Side-chain requirements of a minibinder against the thioredoxin-like protein YusE

The starting design is a helical minibinder of 93 residues directed at YusE, a thioredoxin-like protein from Sporolactobacillaceae. All structures and binding outcomes described here are computational predictions, not experimental measurements.

Target sequence, possibly one domain of the protein: MKDLSVEAYETMSEDGVVGLFFKTPFCGTCQLAEQLLNLTFQALDGKGTPTYMCRAGEWEEYLSEWRIESVPCLIFVKDGQVLEKLYAFESVTKLYQLYQHYQ

Starting binder sequence: NLLAKEIKEAKPIILTLVEYLTKNLPEKVKKKLLKKATKAVDKAADKGNLKVLEKAADGMDKVVVDQFGADPKSIEKALEKAIDKFVDDVENN

Here is the predicted structure of the unmutated complex.
């Protein structure tokens, strides 16, 4: 999962849905969530919505605007609008189904 | 058909989880567990047994979550139990 800066996001020329995964360093629940996501991407074999890791401290204005209240948090965004937020990273099976929904 | 799609997708999920859980195990043990899981997945998929496949995926997911950060011997023990249950479910259903 590639790191995405706010500047890179703002200059991004992406027409579709993107995933943004918000984390902080040394957050144990974030580490598990990230591992489950990486396993999900492996099982999808490159067919999932592009998803980026976002360092929450860098994204404070967006976290406020999008009402992201805690980490770990995964959102799906299109044209600056949040389509869905996820705080519970329960399993690879459920994450796989979520990513299939957004193709 | 939704059921056929879910059966088809169960194999990459289950095998991805088993590969991850075995990555730090001895190569001989890894190959044995991967082969055992692959045979069970293929057999359950050929039978169209979605319930058995879903239970297997849930079992492997539970090992990933419960054993996160655990030592390789603890992971191996938990994974062997999950695979043995999967094999039994395939044989008895």

The binder lays its first helix across a largely helical surface of the target. Along that helix, Glu9 and Ile13 rest against target Tyr96, with Glu9 also hydrogen bonding to target Gln100. Binder Thr16 meets target Leu39 and Ala43, Leu17 meets target Val92, and Tyr20 lies over target Gln35 and Leu39. From the binder's third helix, Asp61 sits against target Ser91 and Val92 and hydrogen bonds to Val92 and Thr93. Binder Phe68, in a loop, covers target Gln31, Leu32 and Gln35. This design is the first running best, and each set of edits is made on the running best of the moment.

(1) Lys5Arg is likely an improvement. This position on the binder's first helix only grazes target Gln100, whether it holds lysine or arginine. The positive charge is kept and no new contact appears, so the contacts leave the gain unexplained. Arg5 is carried forward.

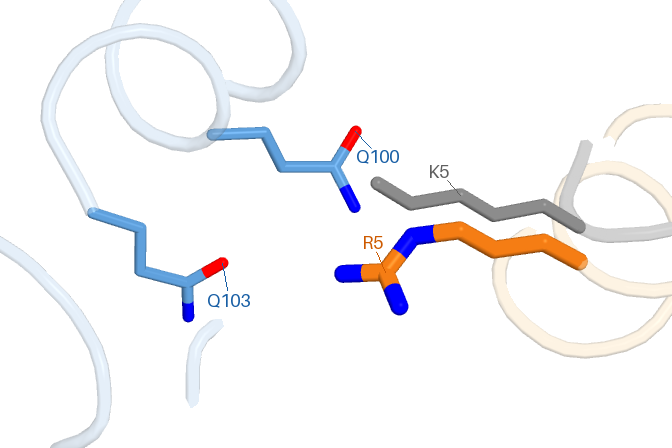
Lys5Arg near target Gln100 and Gln103, with the old side chain in gray, the new one in orange and target residues in blue. Only one of the repeated predictions is pictured each time, with dashes for its possible hydrogen bonds; the text follows the consensus of the predictions, so the two can differ.

(2) Under Tyr20Leu + Val64Ile, predicted binding to the target is far worse. Binder Tyr20 had covered target Gln35 and Leu39, while Val64, on the third helix, had only brushed target Leu36 and Leu39. The variant cannot be placed reliably on the target. Losing the broad aromatic ring is a plausible cause, but this design cannot separate the two edits, and both are dropped.

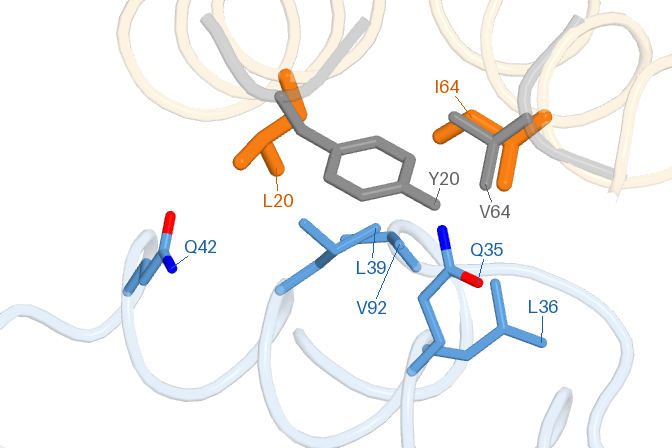
Tyr20Leu + Val64Ile with target Gln35, Leu36, Leu39, Gln42 and Val92.

(3) With Glu9Leu, binding is expected to increase relative to the running best. In that design, binder Glu9 rests against target Tyr96 but no longer shows its initial hydrogen bond. Leucine lies against both Tyr96 and Gln100, and binder Leu17 gains contact with target Leu39. A nonpolar side chain probably suits the tyrosine ring better than a carboxylate, which is costly to shield from water. Leu9 is kept.

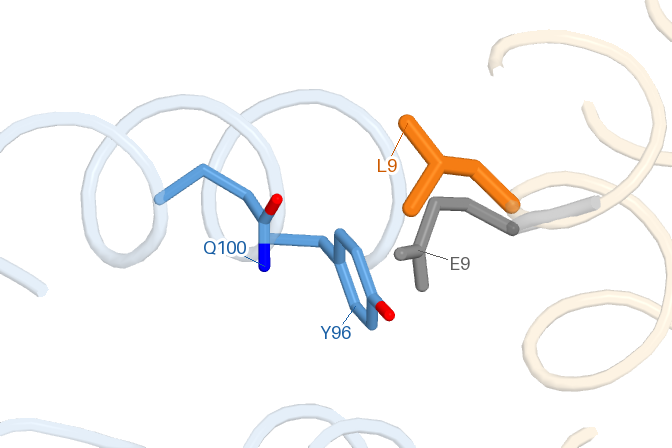
Glu9Leu beside target Tyr96 and Gln100.

(4) With Phe68Gln, predicted binding goes down sharply. The phenylalanine in the binder's loop had spanned target Gln31, Leu32 and Gln35, and with glutamine the model finds no dependable arrangement of the complex. A flexible, polar side chain presumably cannot replace the flat nonpolar surface that covers Leu32 and the neighboring glutamines. Phe68 stays.

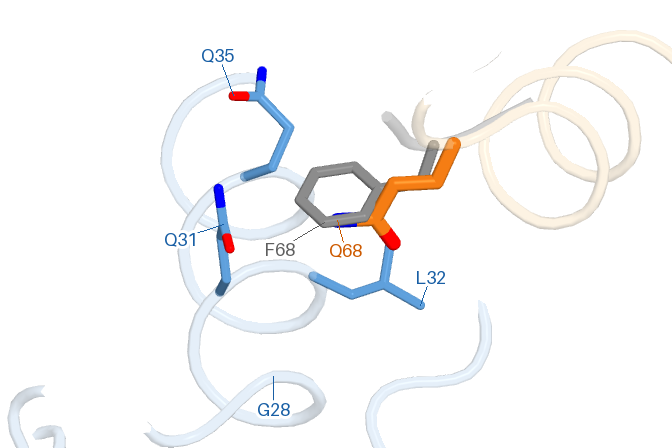
Phe68Gln with target Gly28, Gln31, Leu32 and Gln35.

(5) Engineered into the running best, Pro12Lys is predicted to tighten binding. The proline, in the binder's first helix, had made only glancing contact with target Ala43 and Tyr96. Lysine settles against Ala43 and forms a salt bridge with Asp45 in a target loop. Elsewhere, binder Val65 gains contact with target Leu36, while Thr16 loses Leu39. The charge pair is a likely source of the gain, and removing a proline may also steady the helix. Lys12 is carried forward.

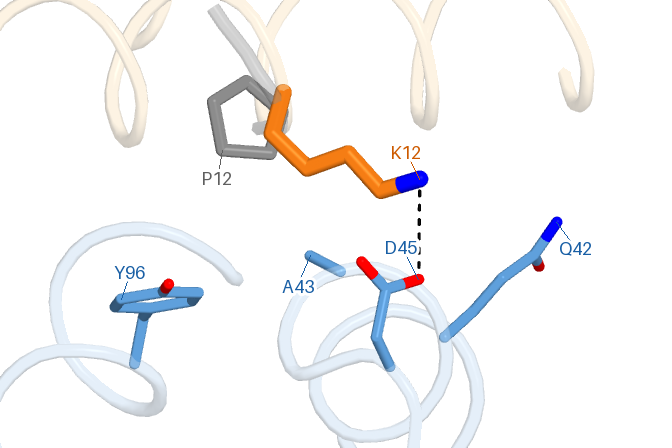
Pro12Lys among target Gln42, Ala43, Asp45 and Tyr96.

(6) In the Lys12His + Tyr20Leu variant, modelled recognition of the target is much poorer. No trustworthy binding geometry emerges. Histidine is shorter than lysine and mostly neutral, making it an unlikely substitute in the salt bridge to target Asp45, while leucine removes the ring that lay over target Gln35 and Leu39. Either edit could contribute, and neither is kept.

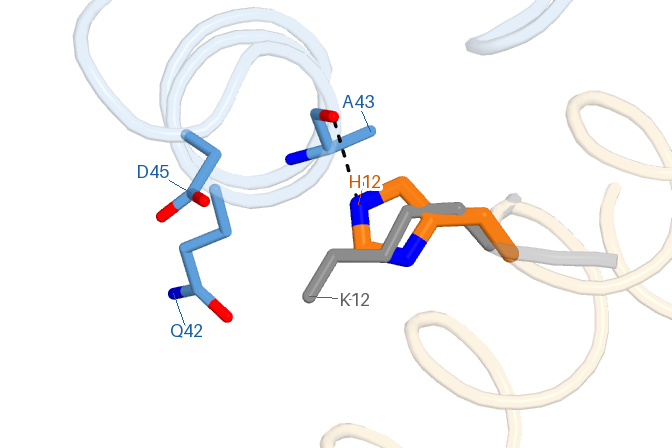
Lys12His near target Gln42, Ala43 and Asp45.

(7) Lys12Glu is likely a setback. The salt bridge to target Asp45 disappears, and the glutamate scarcely reaches target Ala43. Glutamate is well suited to helices, so this result suggests that the value of lysine goes beyond replacing proline. An acid near Asp45 presumably exchanges attraction for repulsion, and Lys12 is retained.

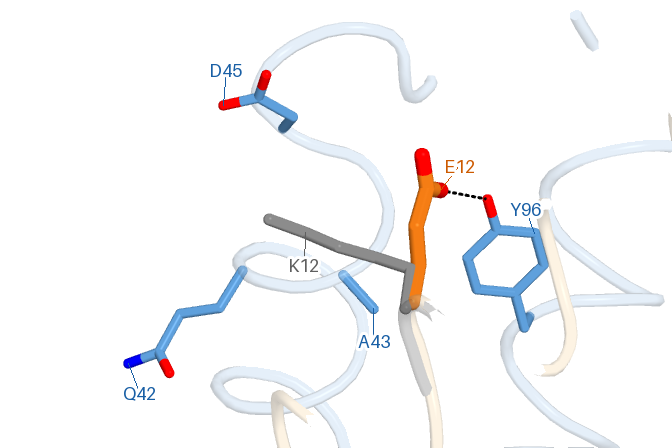
Lys12Glu with target Gln42, Ala43, Asp45 and Tyr96.

(8) Under Ile13Leu, computed binding is worse. Both isomers rest against target Tyr96 from the binder's first helix. The variant even adds contacts: a backbone hydrogen bond between binder Leu9 and target Tyr96, a hydrogen bond from binder Asp61 to target Ser91, and contact between binder Val64 and target Leu39. These do not account for the loss, although the branching of isoleucine may simply fit better. Ile13 stays.

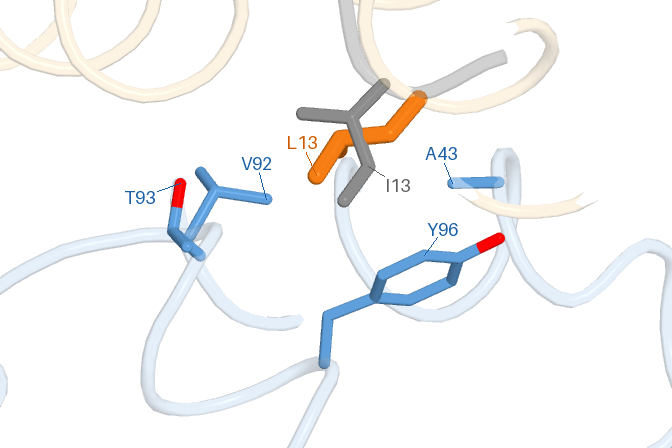
Ile13Leu with target Ala43, Val92, Thr93 and Tyr96.

(9) With Tyr20Lys, binding is expected to fall far below that of the running best. Lysine still lies against target Gln35 and Leu39, so the partners are unchanged and the difference probably lies in how they are covered. A thin, flexible chain offers less surface than a ring and brings a charge near the nonpolar Leu39. The edit is discarded.

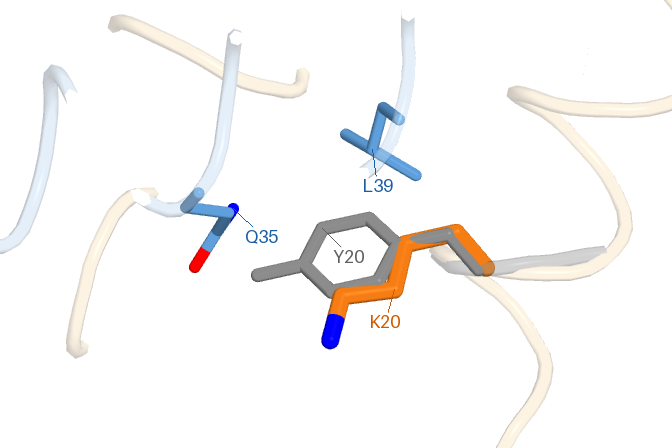
Tyr20Lys against target Gln35 and Leu39.

(10) With Tyr20Leu alone, predicted binding drops steeply. The tyrosine's contact with target Gln35 and Leu39 gives way to a complex that cannot be modelled with any assurance. This edit could therefore account for the losses in designs 2 and 6, which say little about Val64Ile or Lys12His. Since neither leucine nor lysine substitutes, the site appears to need the size and flat shape of tyrosine, and possibly its hydroxyl. Tyr20 remains.

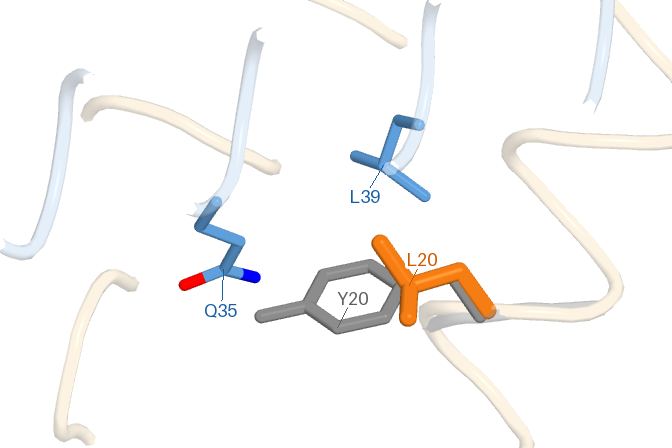
Tyr20Leu against target Gln35 and Leu39.

(11) Introduced into the running best, Phe68Leu is predicted to loosen binding greatly. Leucine keeps the contact with target Leu32 but loses Gln31 and Gln35. Taken with the glutamine variant, this suggests that the binder's loop needs a side chain that is both nonpolar and broad enough to span the patch. Phe68 is retained.

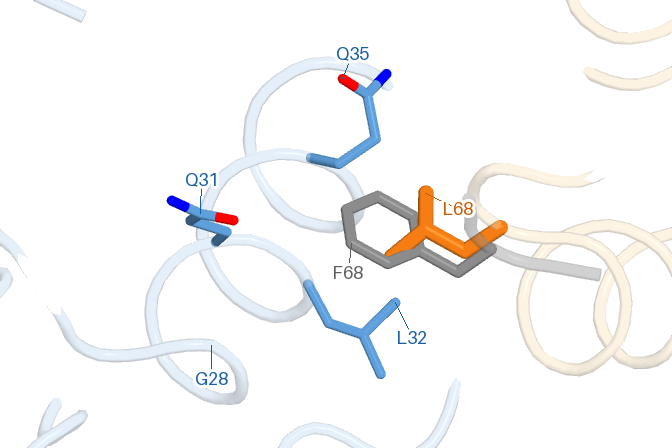
Phe68Leu with target Gly28, Gln31, Leu32 and Gln35.

(12) In the Thr16Val + Asp61Asn variant, predicted recognition of the target is better. Binder Thr16 had been in contact with target Ala43 alone, whereas valine, with a methyl in place of the hydroxyl, meets Leu39, Gln42 and Ala43. On the third helix, Asp61 had hydrogen bonded to the backbone of target Val92 and Thr93 and to the Thr93 side chain. Asparagine instead bonds to the backbone of Glu90 and Val92, remaining against Ser91. Valine may suit the nonpolar patch, and an amide can both donate and accept hydrogen bonds without placing a charge near Glu90. The credit cannot be divided, and both edits are carried forward.

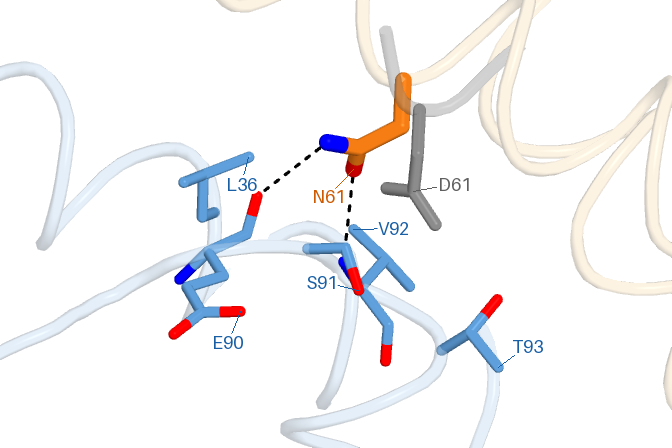
Asp61Asn with target Leu36, Glu90, Ser91, Val92 and Thr93.

(13) Lys12Val + Tyr20Leu is likely a severe setback. The position of the binder on the target becomes uncertain. Valine cannot form the salt bridge to target Asp45, and leucine again removes the ring from target Gln35 and Leu39. Because Tyr20Leu was so damaging alone, the effect of Val12 cannot be judged. Neither edit is kept.

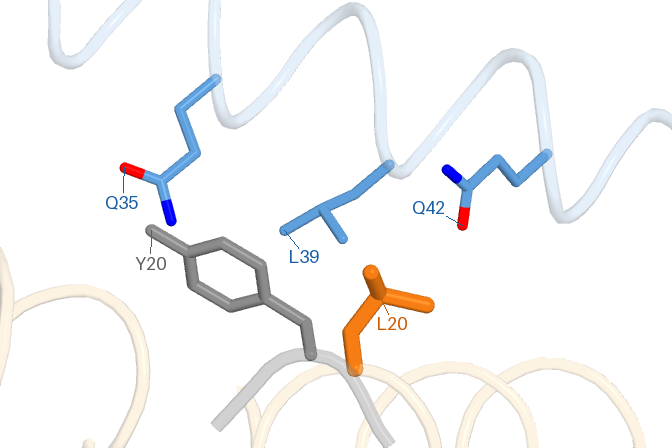
Tyr20Leu near target Gln35, Leu39 and Gln42.

(14) Under Val52Ala, predicted binding is essentially unaffected. Position 52 lies on the binder's third helix and makes no lasting contact with the target as either valine or alanine, which is consistent with the neutral result. The running best keeps Val52.

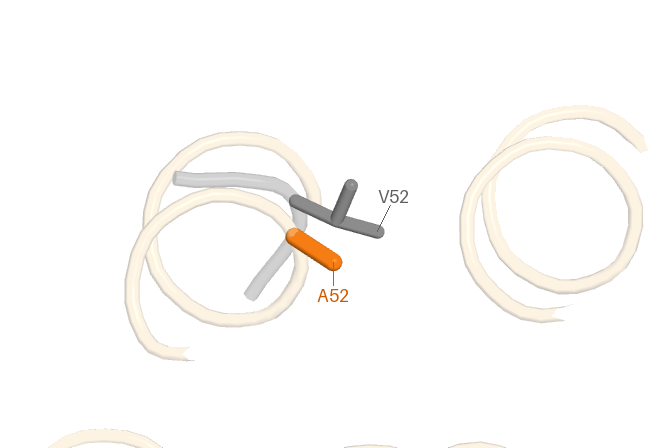
Val52Ala, with no target residue close enough to be drawn.

(15) With Leu17Val, binding is expected to decrease. Binder Leu17 lies against both target Leu39 and Val92, whereas the shorter valine only skims them. Binder Val64 gains contact with Leu39, apparently without compensating. The reach of leucine seems necessary to fill the space between these nonpolar residues, and it is retained.

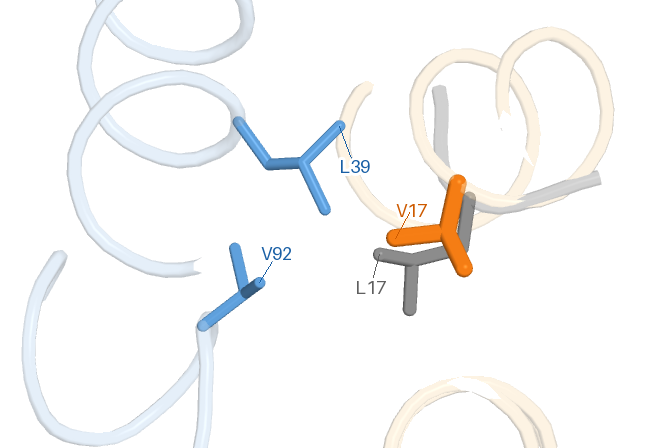
Leu17Val with target Leu39 and Val92.

(16) With Lys8Arg + Asn24Gln, computed binding stays about where it was. Both edits are conservative, one on the binder's first helix and the other in a loop, and neither position engages the target steadily before or after. The pair is not adopted.

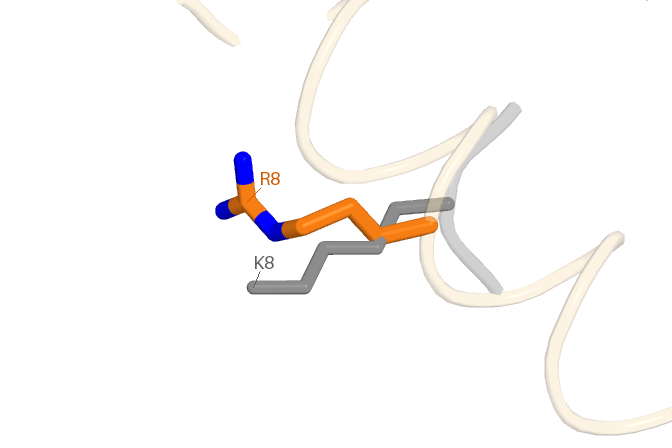
Lys8Arg, with no target residue near enough to be shown.

(17) Engineered into the running best, Val29Thr is predicted to leave binding roughly unchanged. It adds a hydroxyl on the binder's second helix, where neither side chain has a persistent partner on the target. The running best again stands.

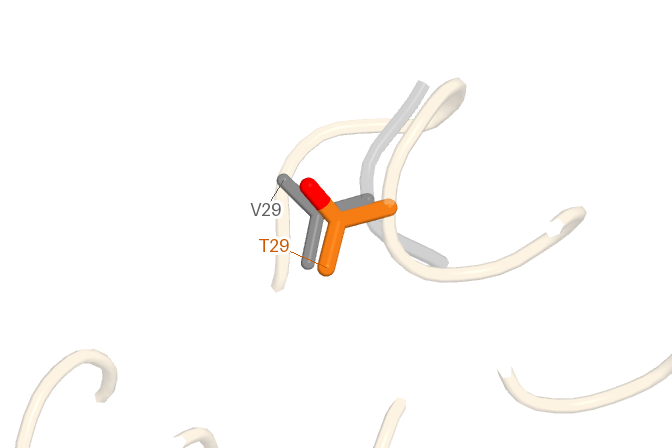
Val29Thr, with no target residue in range of the close-up.

(18) In the Leu17Phe + Phe68Tyr variant, modelled recognition of the target is poorer. Binder Phe17 keeps target Leu39 and Val92, Tyr68 keeps target Gln31, Leu32 and Gln35, and binder Val64 gains Leu39. The contacts thus offer no clear explanation. Phenylalanine may crowd position 17, or the added hydroxyl may be unwelcome at position 68, but the edits cannot be separated. Both are dropped.

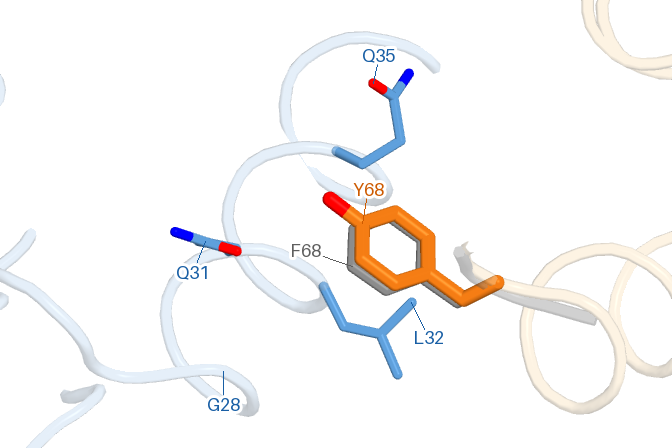
Phe68Tyr with target Gly28, Gln31, Leu32 and Gln35.

(19) Lys12Asn + Ile13Glu is likely a major setback. In the running best, binder Lys12 pairs with target Asp45, and Ile13 now sits against target Val92 and Thr93. The variant yields no credible model of the bound state. Asparagine gives up the charge pair and glutamate puts an acid at a nonpolar contact, so either or both may be responsible. Neither is kept.

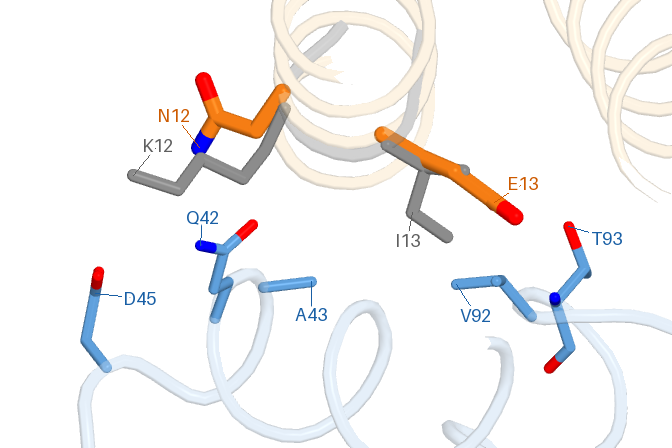
Lys12Asn + Ile13Glu, laid onto the earlier design's pose, with target Gln42, Ala43, Asp45, Val92 and Thr93.

The overall best is design 12, which carries Lys5Arg + Glu9Leu + Pro12Lys + Thr16Val + Asp61Asn. Its interface is modelled with confidence, and it is predicted to bind far better than the starting design.

Final binder sequence: NLLAREIKLAKKIILVLVEYLTKNLPEKVKKKLLKKATKAVDKAADKGNLKVLEKAADGMNKVVVDQFGADPKSIEKALEKAIDKFVDDVENN

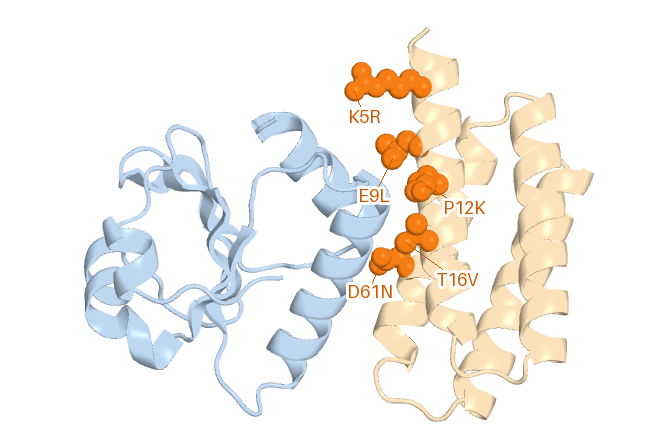
The whole final complex, with the target in pale blue, the binder in pale orange and the side chains that differ from the start as orange spheres.

For this target, the predictions favor a largely nonpolar face on the binder's first helix: Leu9 against target Tyr96, Ile13 against Val92 and Thr93, Val16 against Leu39, Gln42 and Ala43, and Leu17 between Leu39 and Val92. They most strongly favor two aromatic residues, binder Tyr20 over target Gln35 and Leu39, and binder Phe68 over target Gln31, Leu32 and Gln35. The preferred polar contacts are a salt bridge from binder Lys12 to target Asp45 and hydrogen bonds from binder Asn61 to the backbone of target Glu90 and Val92, although Asn61 and Val16 are supported only as a pair. Arginine is preferred to lysine at the peripheral position 5, for no evident reason.

The predictions argue against nonaromatic replacements at binder positions 20 and 68, an acid at 12, leucine at 13 and a shorter side chain at 17. They also disfavor Phe17 with Tyr68, and Asn12 with Glu13. The mild edits away from the interface, at positions 8, 24, 29 and 52, offer no predicted benefit.